# Side-chain replacements in a minibinder against an Hpt domain

The target is an Hpt domain-containing protein from Thiospirochaeta perfilievii, and its sequence here may represent a single domain.

Target sequence: MEIMNISAFLEEMDNDYDDVNMIVTEFSESIKIQLQNMLEQLGRGDFTTLSREAHSIKGGARNVMAPRLESAAENLEFAAKDFNQNNIKKSLNNLSEEFLVFNKFITENLYINH

Starting binder, 88 residues: DEDEEREKEYRKYRKQKIIAIFRIMRLEQKISQINRMIDENNDSSNDSSNDEVIVEILEAFKEELEEELKMIKEELEELKEILEELEE

The two are predicted to dock like this:
């Protein structure tokens, strides 16, 4: 499973590098905030709101063609819908790790000329 | 050629759809952050007059974002319909 299909996403965005860079940067910044929110939601047992955050990340990952990140977010969404606290902790840690992989990948492949 | 023109039109609207999706995601995140700030100020037992002014400012900003969100969600639904027609 690939980190991100950049060539396919660029083609969908009509090879507009400026829009592609803007979207992936904003998506990355959104995920940072959402991970912080989900840690708070886990701590207070708000798994319904946590599931909605994971759902949002899943949709964004699908749209930028990032299947590893999408799969990690989907697992977390399902764990939260199932109210399985141990699986939520595991899935949130995995999503955080996949986000770091994704963020490094876009930095190396989309921001390289910065 | 009709097929090339249709594909060009499809890519144009697909790009706009993707942009709208991420604008919605960003707006929803901003609204969520504002709601947390409102909740924090409403839970305070300190200076209630300052908390009321802060909440009023946050509520006004939130309303502005919710109006923008509604407009972009309507745009997204229109884009989805256009893309479905182009796919046949």
């Amino acid at each position: 499973m690939e980190i991100m299909n950049i060539s396919a996403f660029l083609e969908e965005m009509d090879n507009d590098y400026d829009d592609v860079n803007m979207i992936v940067t904003e998506f990355s910044e959104s995920i940072k905030i959402q991970l912080q929110n989900m840690l708070e939601q886990l701590g207070r047992g708000d798994f319904t709101t946590l599931s909605r955050e994971a759902h949002s990340i899943k949709g964004g990952a699908r749209n930028v063609m990032a299947p590893r990140l999408e799969s990690a977010a989907e697992n977390l969404e399902f764990a939260a819908k199932d109210f399985n606290q141990n699986n939520i902790k595991k899935s949130l840690n995995n999503l955080s790790e996949e986000f770091l992989v994704f963020n490094k990948f876009i930095t190396e492949n989309l921001y390289i000329n910065h | 050629d009709e097929d090339e023109e249709r594909e060009k039109e499809y890519r144009k609207y697909r790009k706009q759809k993707i942009i709208a999706i991420f604008r919605i995601m960003r707006l929803e995140q901003k609204i969520s952050q504002i709601n947390r700030m409102i909740d924090e100020n409403n839970d305070s037992s300190n200076d209630s007059s300052n908390d009321e002014v802060i909440v009023e400012i946050l509520e006004a900003f939130k309303e502005e974002l919710e109006e923008e969100l509604k407009m972009i969600k309507e745009e997204l639904e229109e884009l989805k319909e256009i893309l479905e027609e182009l796919e046949e």

The site is mostly helical. It includes an acidic region around target Glu12, Asp14, Asp16 and Asp19, and a largely nonpolar surface around Met13, Ile23, Phe27 and Val64. The binder meets it with its first helix, where all replacements lie unless noted.

All structures, and all judgments of whether binding rises, falls or holds, come from computation rather than measurement. Each variant is compared with the parent, the best design up to that point.

## 1. Ile21Val

Binder Ile21 rests against target Asn63. Shortening it to valine leaves predicted affinity about the same, and the parent stays. Valine still reaches Asn63, so the extra carbon appears dispensable.

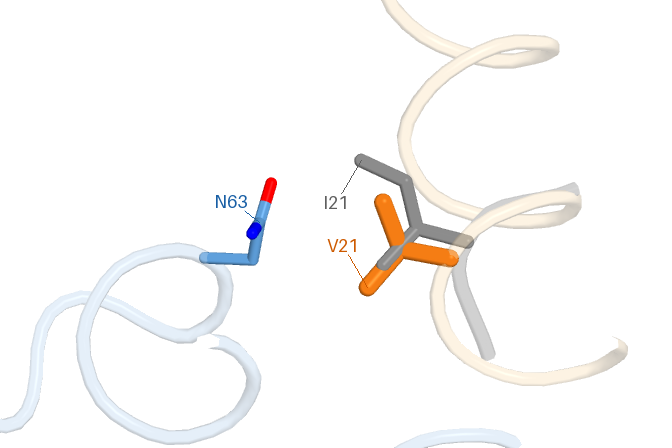
Ile21Val beside target Asn63, with the old side chain in gray, the new in orange and target residues in blue. Only one of the repeated predictions is pictured each time, with dashes for its possible hydrogen bonds; some don't hold up in repeat predictions, and the text doesn't count them.

## 2. Arg36Tyr

Binder Arg36 only grazes target Asn37 and Glu40. With tyrosine, the prediction is level and the parent is kept. The ring finds no lasting partner, so a marginal contact is apparently given up at little cost.

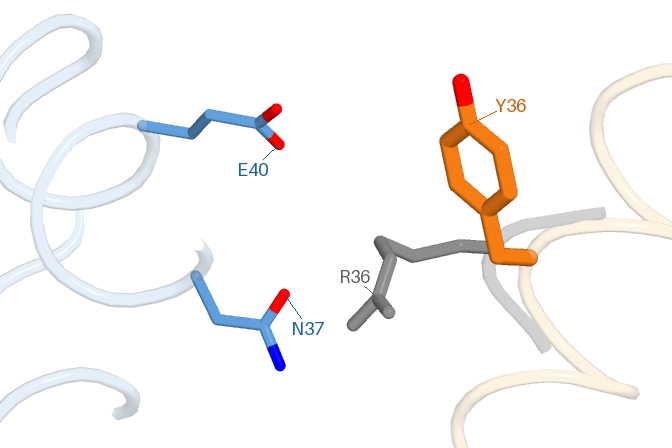
Arg36Tyr with target Asn37 and Glu40.

## 3. Ile18Asp

Binder Ile18 packs against target Phe9, Glu12 and Met13. Aspartate comes out far behind in the prediction and is discarded. No reliable bound arrangement emerges, probably because a short, negative side chain suits neither the nonpolar neighbors nor the like charge of Glu12.

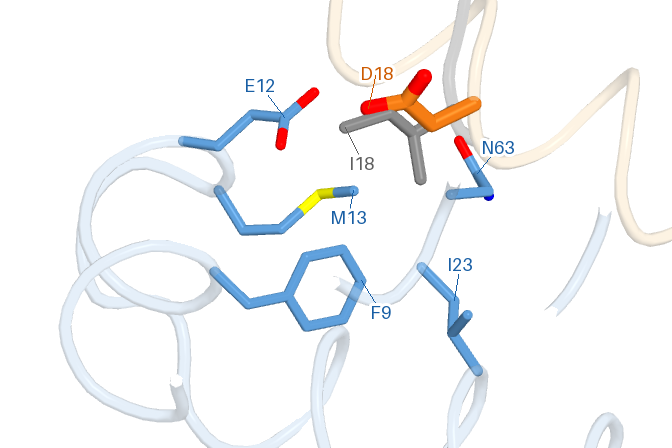
Ile18Asp among target Phe9, Glu12, Met13, Ile23 and Asn63.

## 4. Lys15Glu

Binder Lys15 forms salt bridges with target Asp16 and Asp19 and lies against Met13 and Asp16. Reversing its charge is expected to reduce affinity greatly, so lysine stays. The variant cannot be placed on the target with confidence, likely because attraction to the aspartates becomes repulsion.

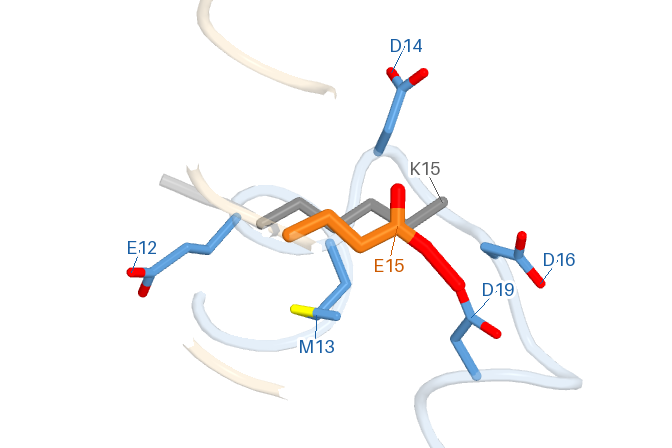
Lys15Glu near target Glu12, Met13, Asp14, Asp16 and Asp19.

## 5. Asn35Ala

Binder Asn35 has no persistent contact with the target. Alanine makes no appreciable difference to predicted binding and is not adopted. It also lacks a partner, and shifts elsewhere, including loss of the salt bridge from binder Arg11 to target Asp14, have little net effect.

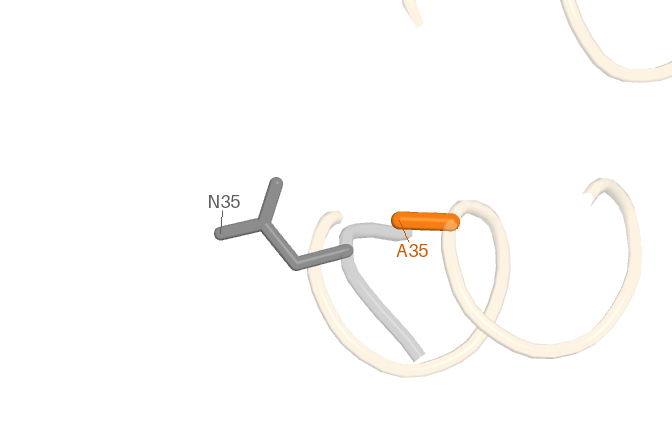
Asn35Ala, with no target residue close enough to draw.

## 6. Gln29Ala

Binder Gln29 hydrogen-bonds to target Ser30 and packs against Ser30 and Ile33. The alanine variant comes out ahead in the prediction and becomes the parent.

Ala29 sits against target Ile33 and Gln34, and its backbone hydrogen-bonds to Asn37. Binder Met25 gains target Ser30 and Ile57, binder Ile19 moves from target Met13 to Ile23, and binder Ile21 leaves Asn63. A small side chain may let the helix settle more snugly, outweighing the lost hydrogen bond.

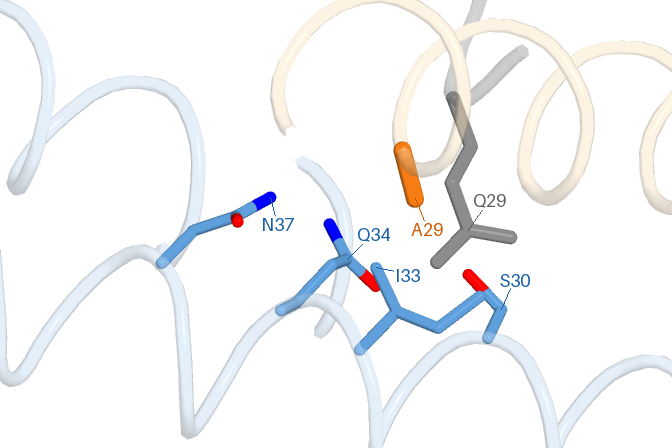
Gln29Ala with target Ser30, Ile33, Gln34 and Asn37.

## 7. Phe22Arg

Binder Phe22 nestles among target Ile23, Phe27, Gly60, Asn63 and Val64. Arginine is expected to reduce affinity sharply and is dropped. The modelled complex becomes uncertain, plausibly because this largely nonpolar pocket cannot compensate for burying a charge.

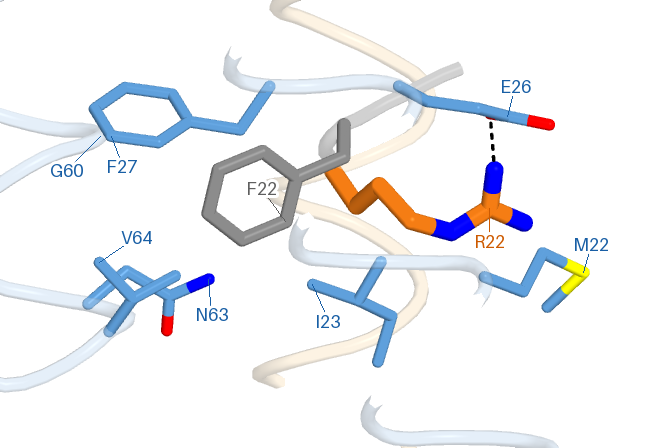
Phe22Arg among target Met22, Ile23, Glu26, Phe27, Gly60, Asn63 and Val64.

## 8. Met25Gln

Binder Met25 lies against target Phe27, Ser30 and Ile57. With glutamine, the variant falls behind in the prediction, and methionine is retained. Gln25 hydrogen-bonds to the backbone of target Ser56 but loses the earlier packing. Since the two side chains are similar in length, polarity is the likely drawback.

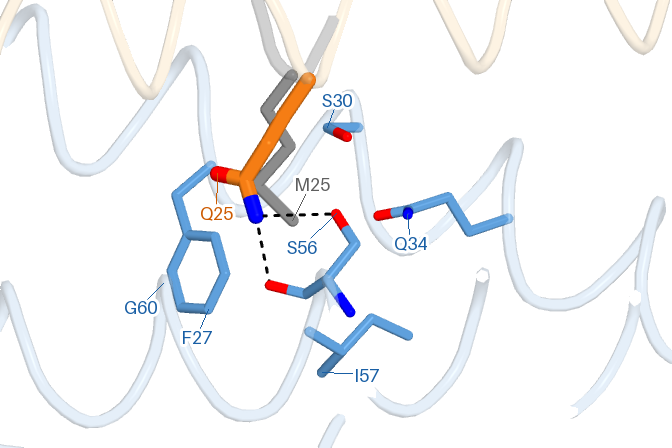
Gln25 and the Met25 it replaces, near target Phe27, Ser30, Gln34, Ser56, Ile57 and Gly60.

## 9. Arg14Asn

Binder Arg14 leans on target Glu12 and forms a salt bridge with it. Predicted affinity holds steady with asparagine, and the parent stands. Asn14 hydrogen-bonds to the same glutamate, which suggests that a neutral donor can serve here.

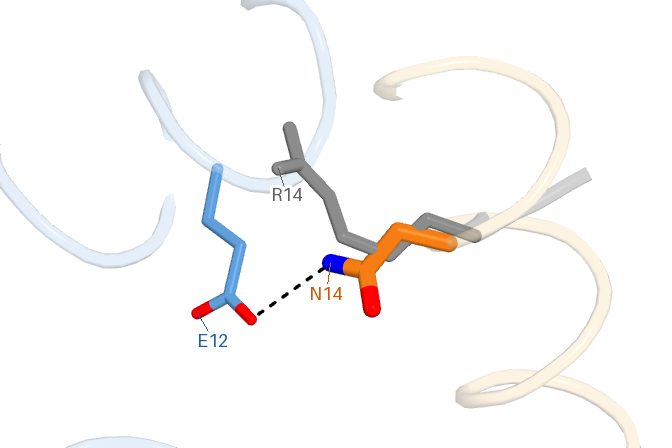
Arg14Asn beside target Glu12.

## 10. Gln33Asn

Binder Gln33 packs against target Ile33 and hydrogen-bonds to target Gln36. The shorter amide is predicted to bind about equally well and is not carried forward. Asn33 merely brushes target Ile33 and Asn37, so the original hydrogen bond seems to contribute little.

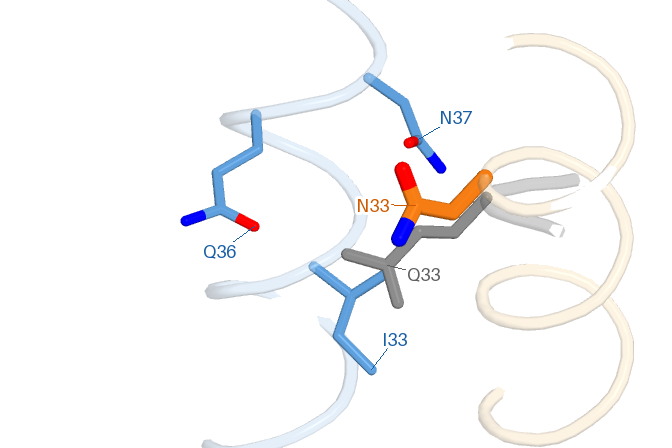
Gln33Asn with target Ile33, Gln36 and Asn37.

## 11. Arg14His

Binder Arg14, paired with target Glu12, is now replaced by histidine. The variant ties with the parent in the prediction, so arginine remains. His14 both packs against and hydrogen-bonds to Glu12. As with asparagine, a polar contact appears sufficient without a salt bridge.

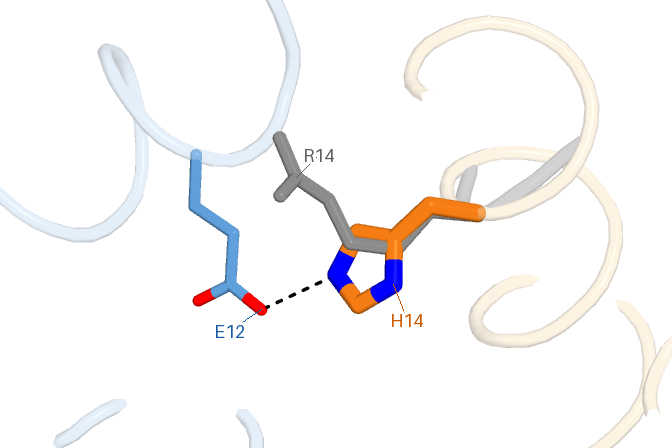
Arg14His beside target Glu12.

## 12. Phe22His

Histidine replaces binder Phe22 in the pocket lined by target Ile23, Phe27, Gly60, Asn63 and Val64. This is expected to reduce affinity, and phenylalanine is kept. His22 preserves most of the packing but loses Val64. A smaller, more polar ring probably fills the pocket less well, though it is tolerated better than arginine.

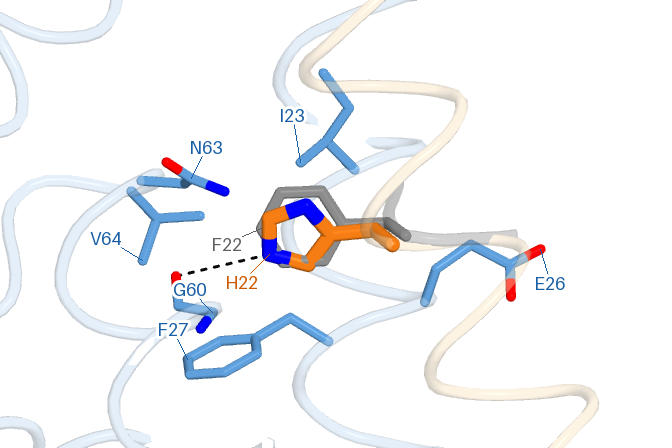
Phe22His among target Ile23, Glu26, Phe27, Gly60, Asn63 and Val64.

## 13. Asn46Pro

Binder Asn46 lies in a loop and makes no regular contact with the target. Proline leaves the prediction essentially unchanged and is not taken up. It too stays clear of the target, and the loop seems to accept the stiffer backbone.

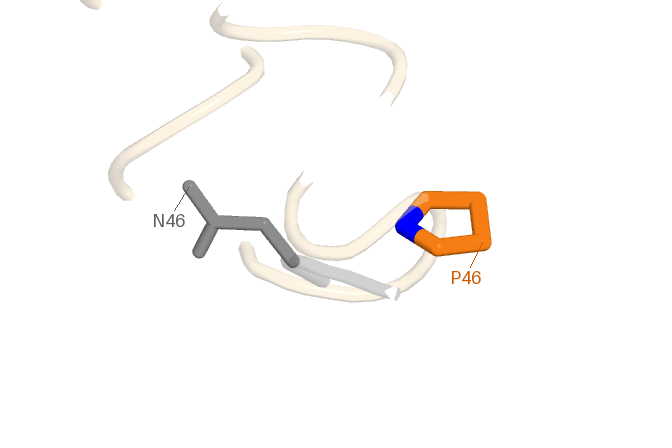
Asn46Pro, with the old binder overlaid on the new pose and no target residue near enough to draw.

## 14. Arg36Asn

In the current parent, binder Arg36 hydrogen-bonds to target Asn37 and packs against target Glu40. Asparagine is expected to enhance affinity, and this variant becomes the parent.

Asn36 keeps both interactions, while binder Ile18 gains contact with target Phe9. The local contacts do not explain the improvement. A compact amide may make them more easily than flexible arginine, whereas tyrosine, tested in an earlier parent, held neither.

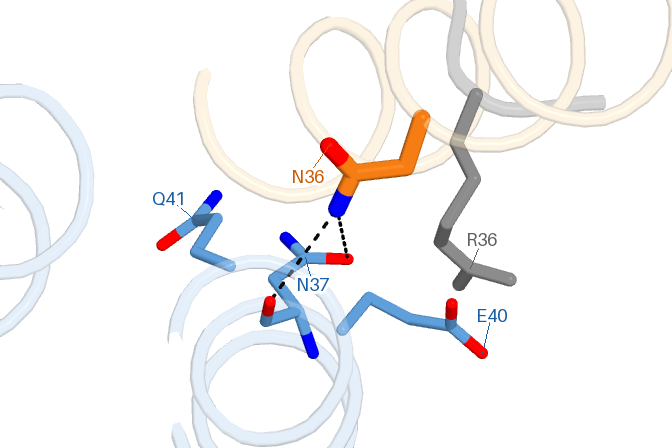
Arg36Asn with target Asn37, Glu40 and Gln41.

## 15. Met25Ile

Binder Met25, packed against target Phe27, Ser30 and Ile57, is replaced by isoleucine. The variant comes out ahead in the prediction and takes over as parent.

Ile25 makes only light contact with target Ser30, Gln34, Ser56 and Gly60, so direct packing does not account for the gain. Elsewhere, binder Arg14 adds a hydrogen bond to the backbone of target Glu11, and binder Ile19 loses target Ile23. Together with the glutamine result, this suggests a preference for a compact, nonpolar side chain.

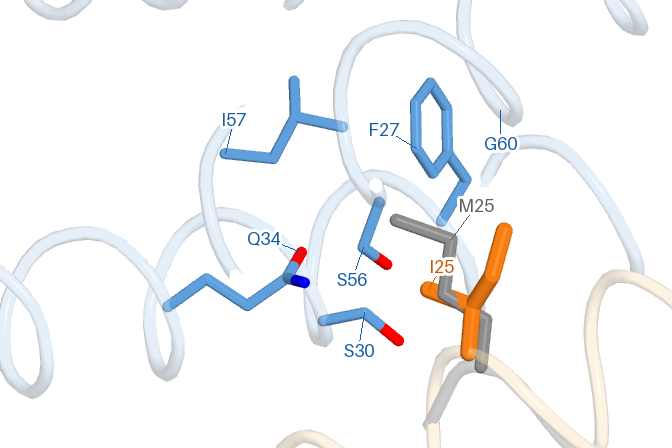
Met25Ile near target Phe27, Ser30, Gln34, Ser56, Ile57 and Gly60.

## 16. Ile18His

Binder Ile18 contacts target Phe9, Glu12 and Met13. With histidine, predicted binding is comparable, and the parent is retained. His18 loses Phe9 but still packs against Glu12 and Met13, and it hydrogen-bonds to Glu12 and Asn63. These bonds may offset the lost packing. Aspartate's earlier penalty therefore probably reflects its charge or small size more than polarity alone.

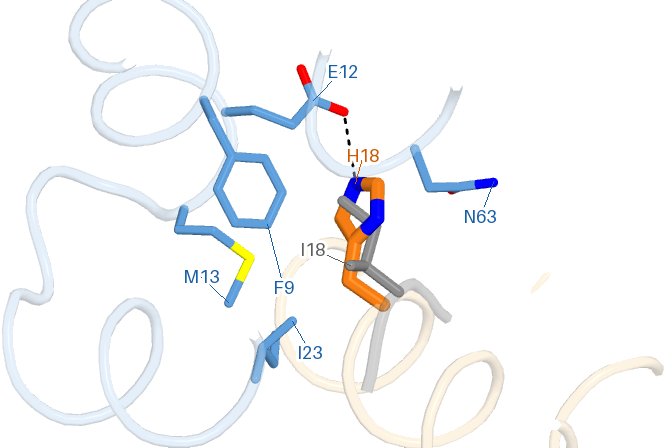
Ile18His among target Phe9, Glu12, Met13, Ile23 and Asn63.

## The final design and what the target favors

The best design carries Met25Ile/Gln29Ala/Arg36Asn. It comes out far ahead of the start in the prediction, with a confidently modelled interface.

Final binder: DEDEEREKEYRKYRKQKIIAIFRIIRLEAKISQINNMIDENNDSSNDSSNDEVIVEILEAFKEELEEELKMIKEELEELKEILEELEE

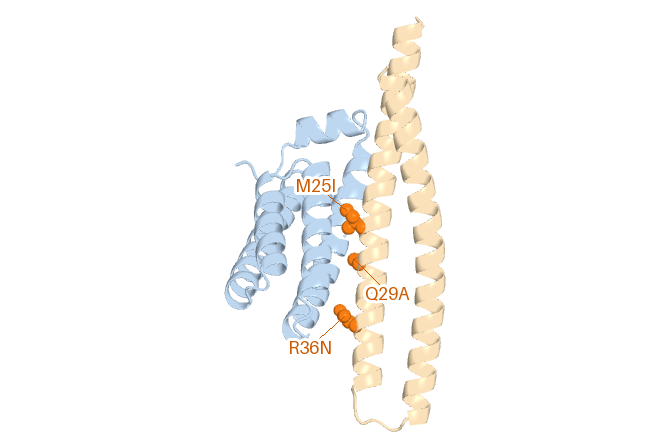
The final complex, with the target in pale blue, the binder in pale orange and side chains that differ from the start as orange spheres.

The predictions favor an interface anchored by binder positions 15, 18 and 22. Position 15 calls for a positive side chain facing target Asp16 and Asp19. Position 18 needs enough bulk to pack against target Glu12 and Met13, which isoleucine or histidine supplies. Position 22 favors a large nonpolar ring in the pocket around target Ile23, Phe27 and Val64.

Further along the helix, compact residues are preferred: nonpolar isoleucine at 25, alanine at 29 against target Ile33 and Gln34, and asparagine at 36, which in the final model hydrogen-bonds to target Asn37 and Arg44. Binder position 14 accepts several hydrogen-bond donors toward target Glu12, and positions 21, 33, 35 and 46 tolerate the replacements tested.

The predictions argue most strongly against negative charge at binder positions 15 and 18 and arginine at 22, and more moderately against histidine at 22 or glutamine at 25.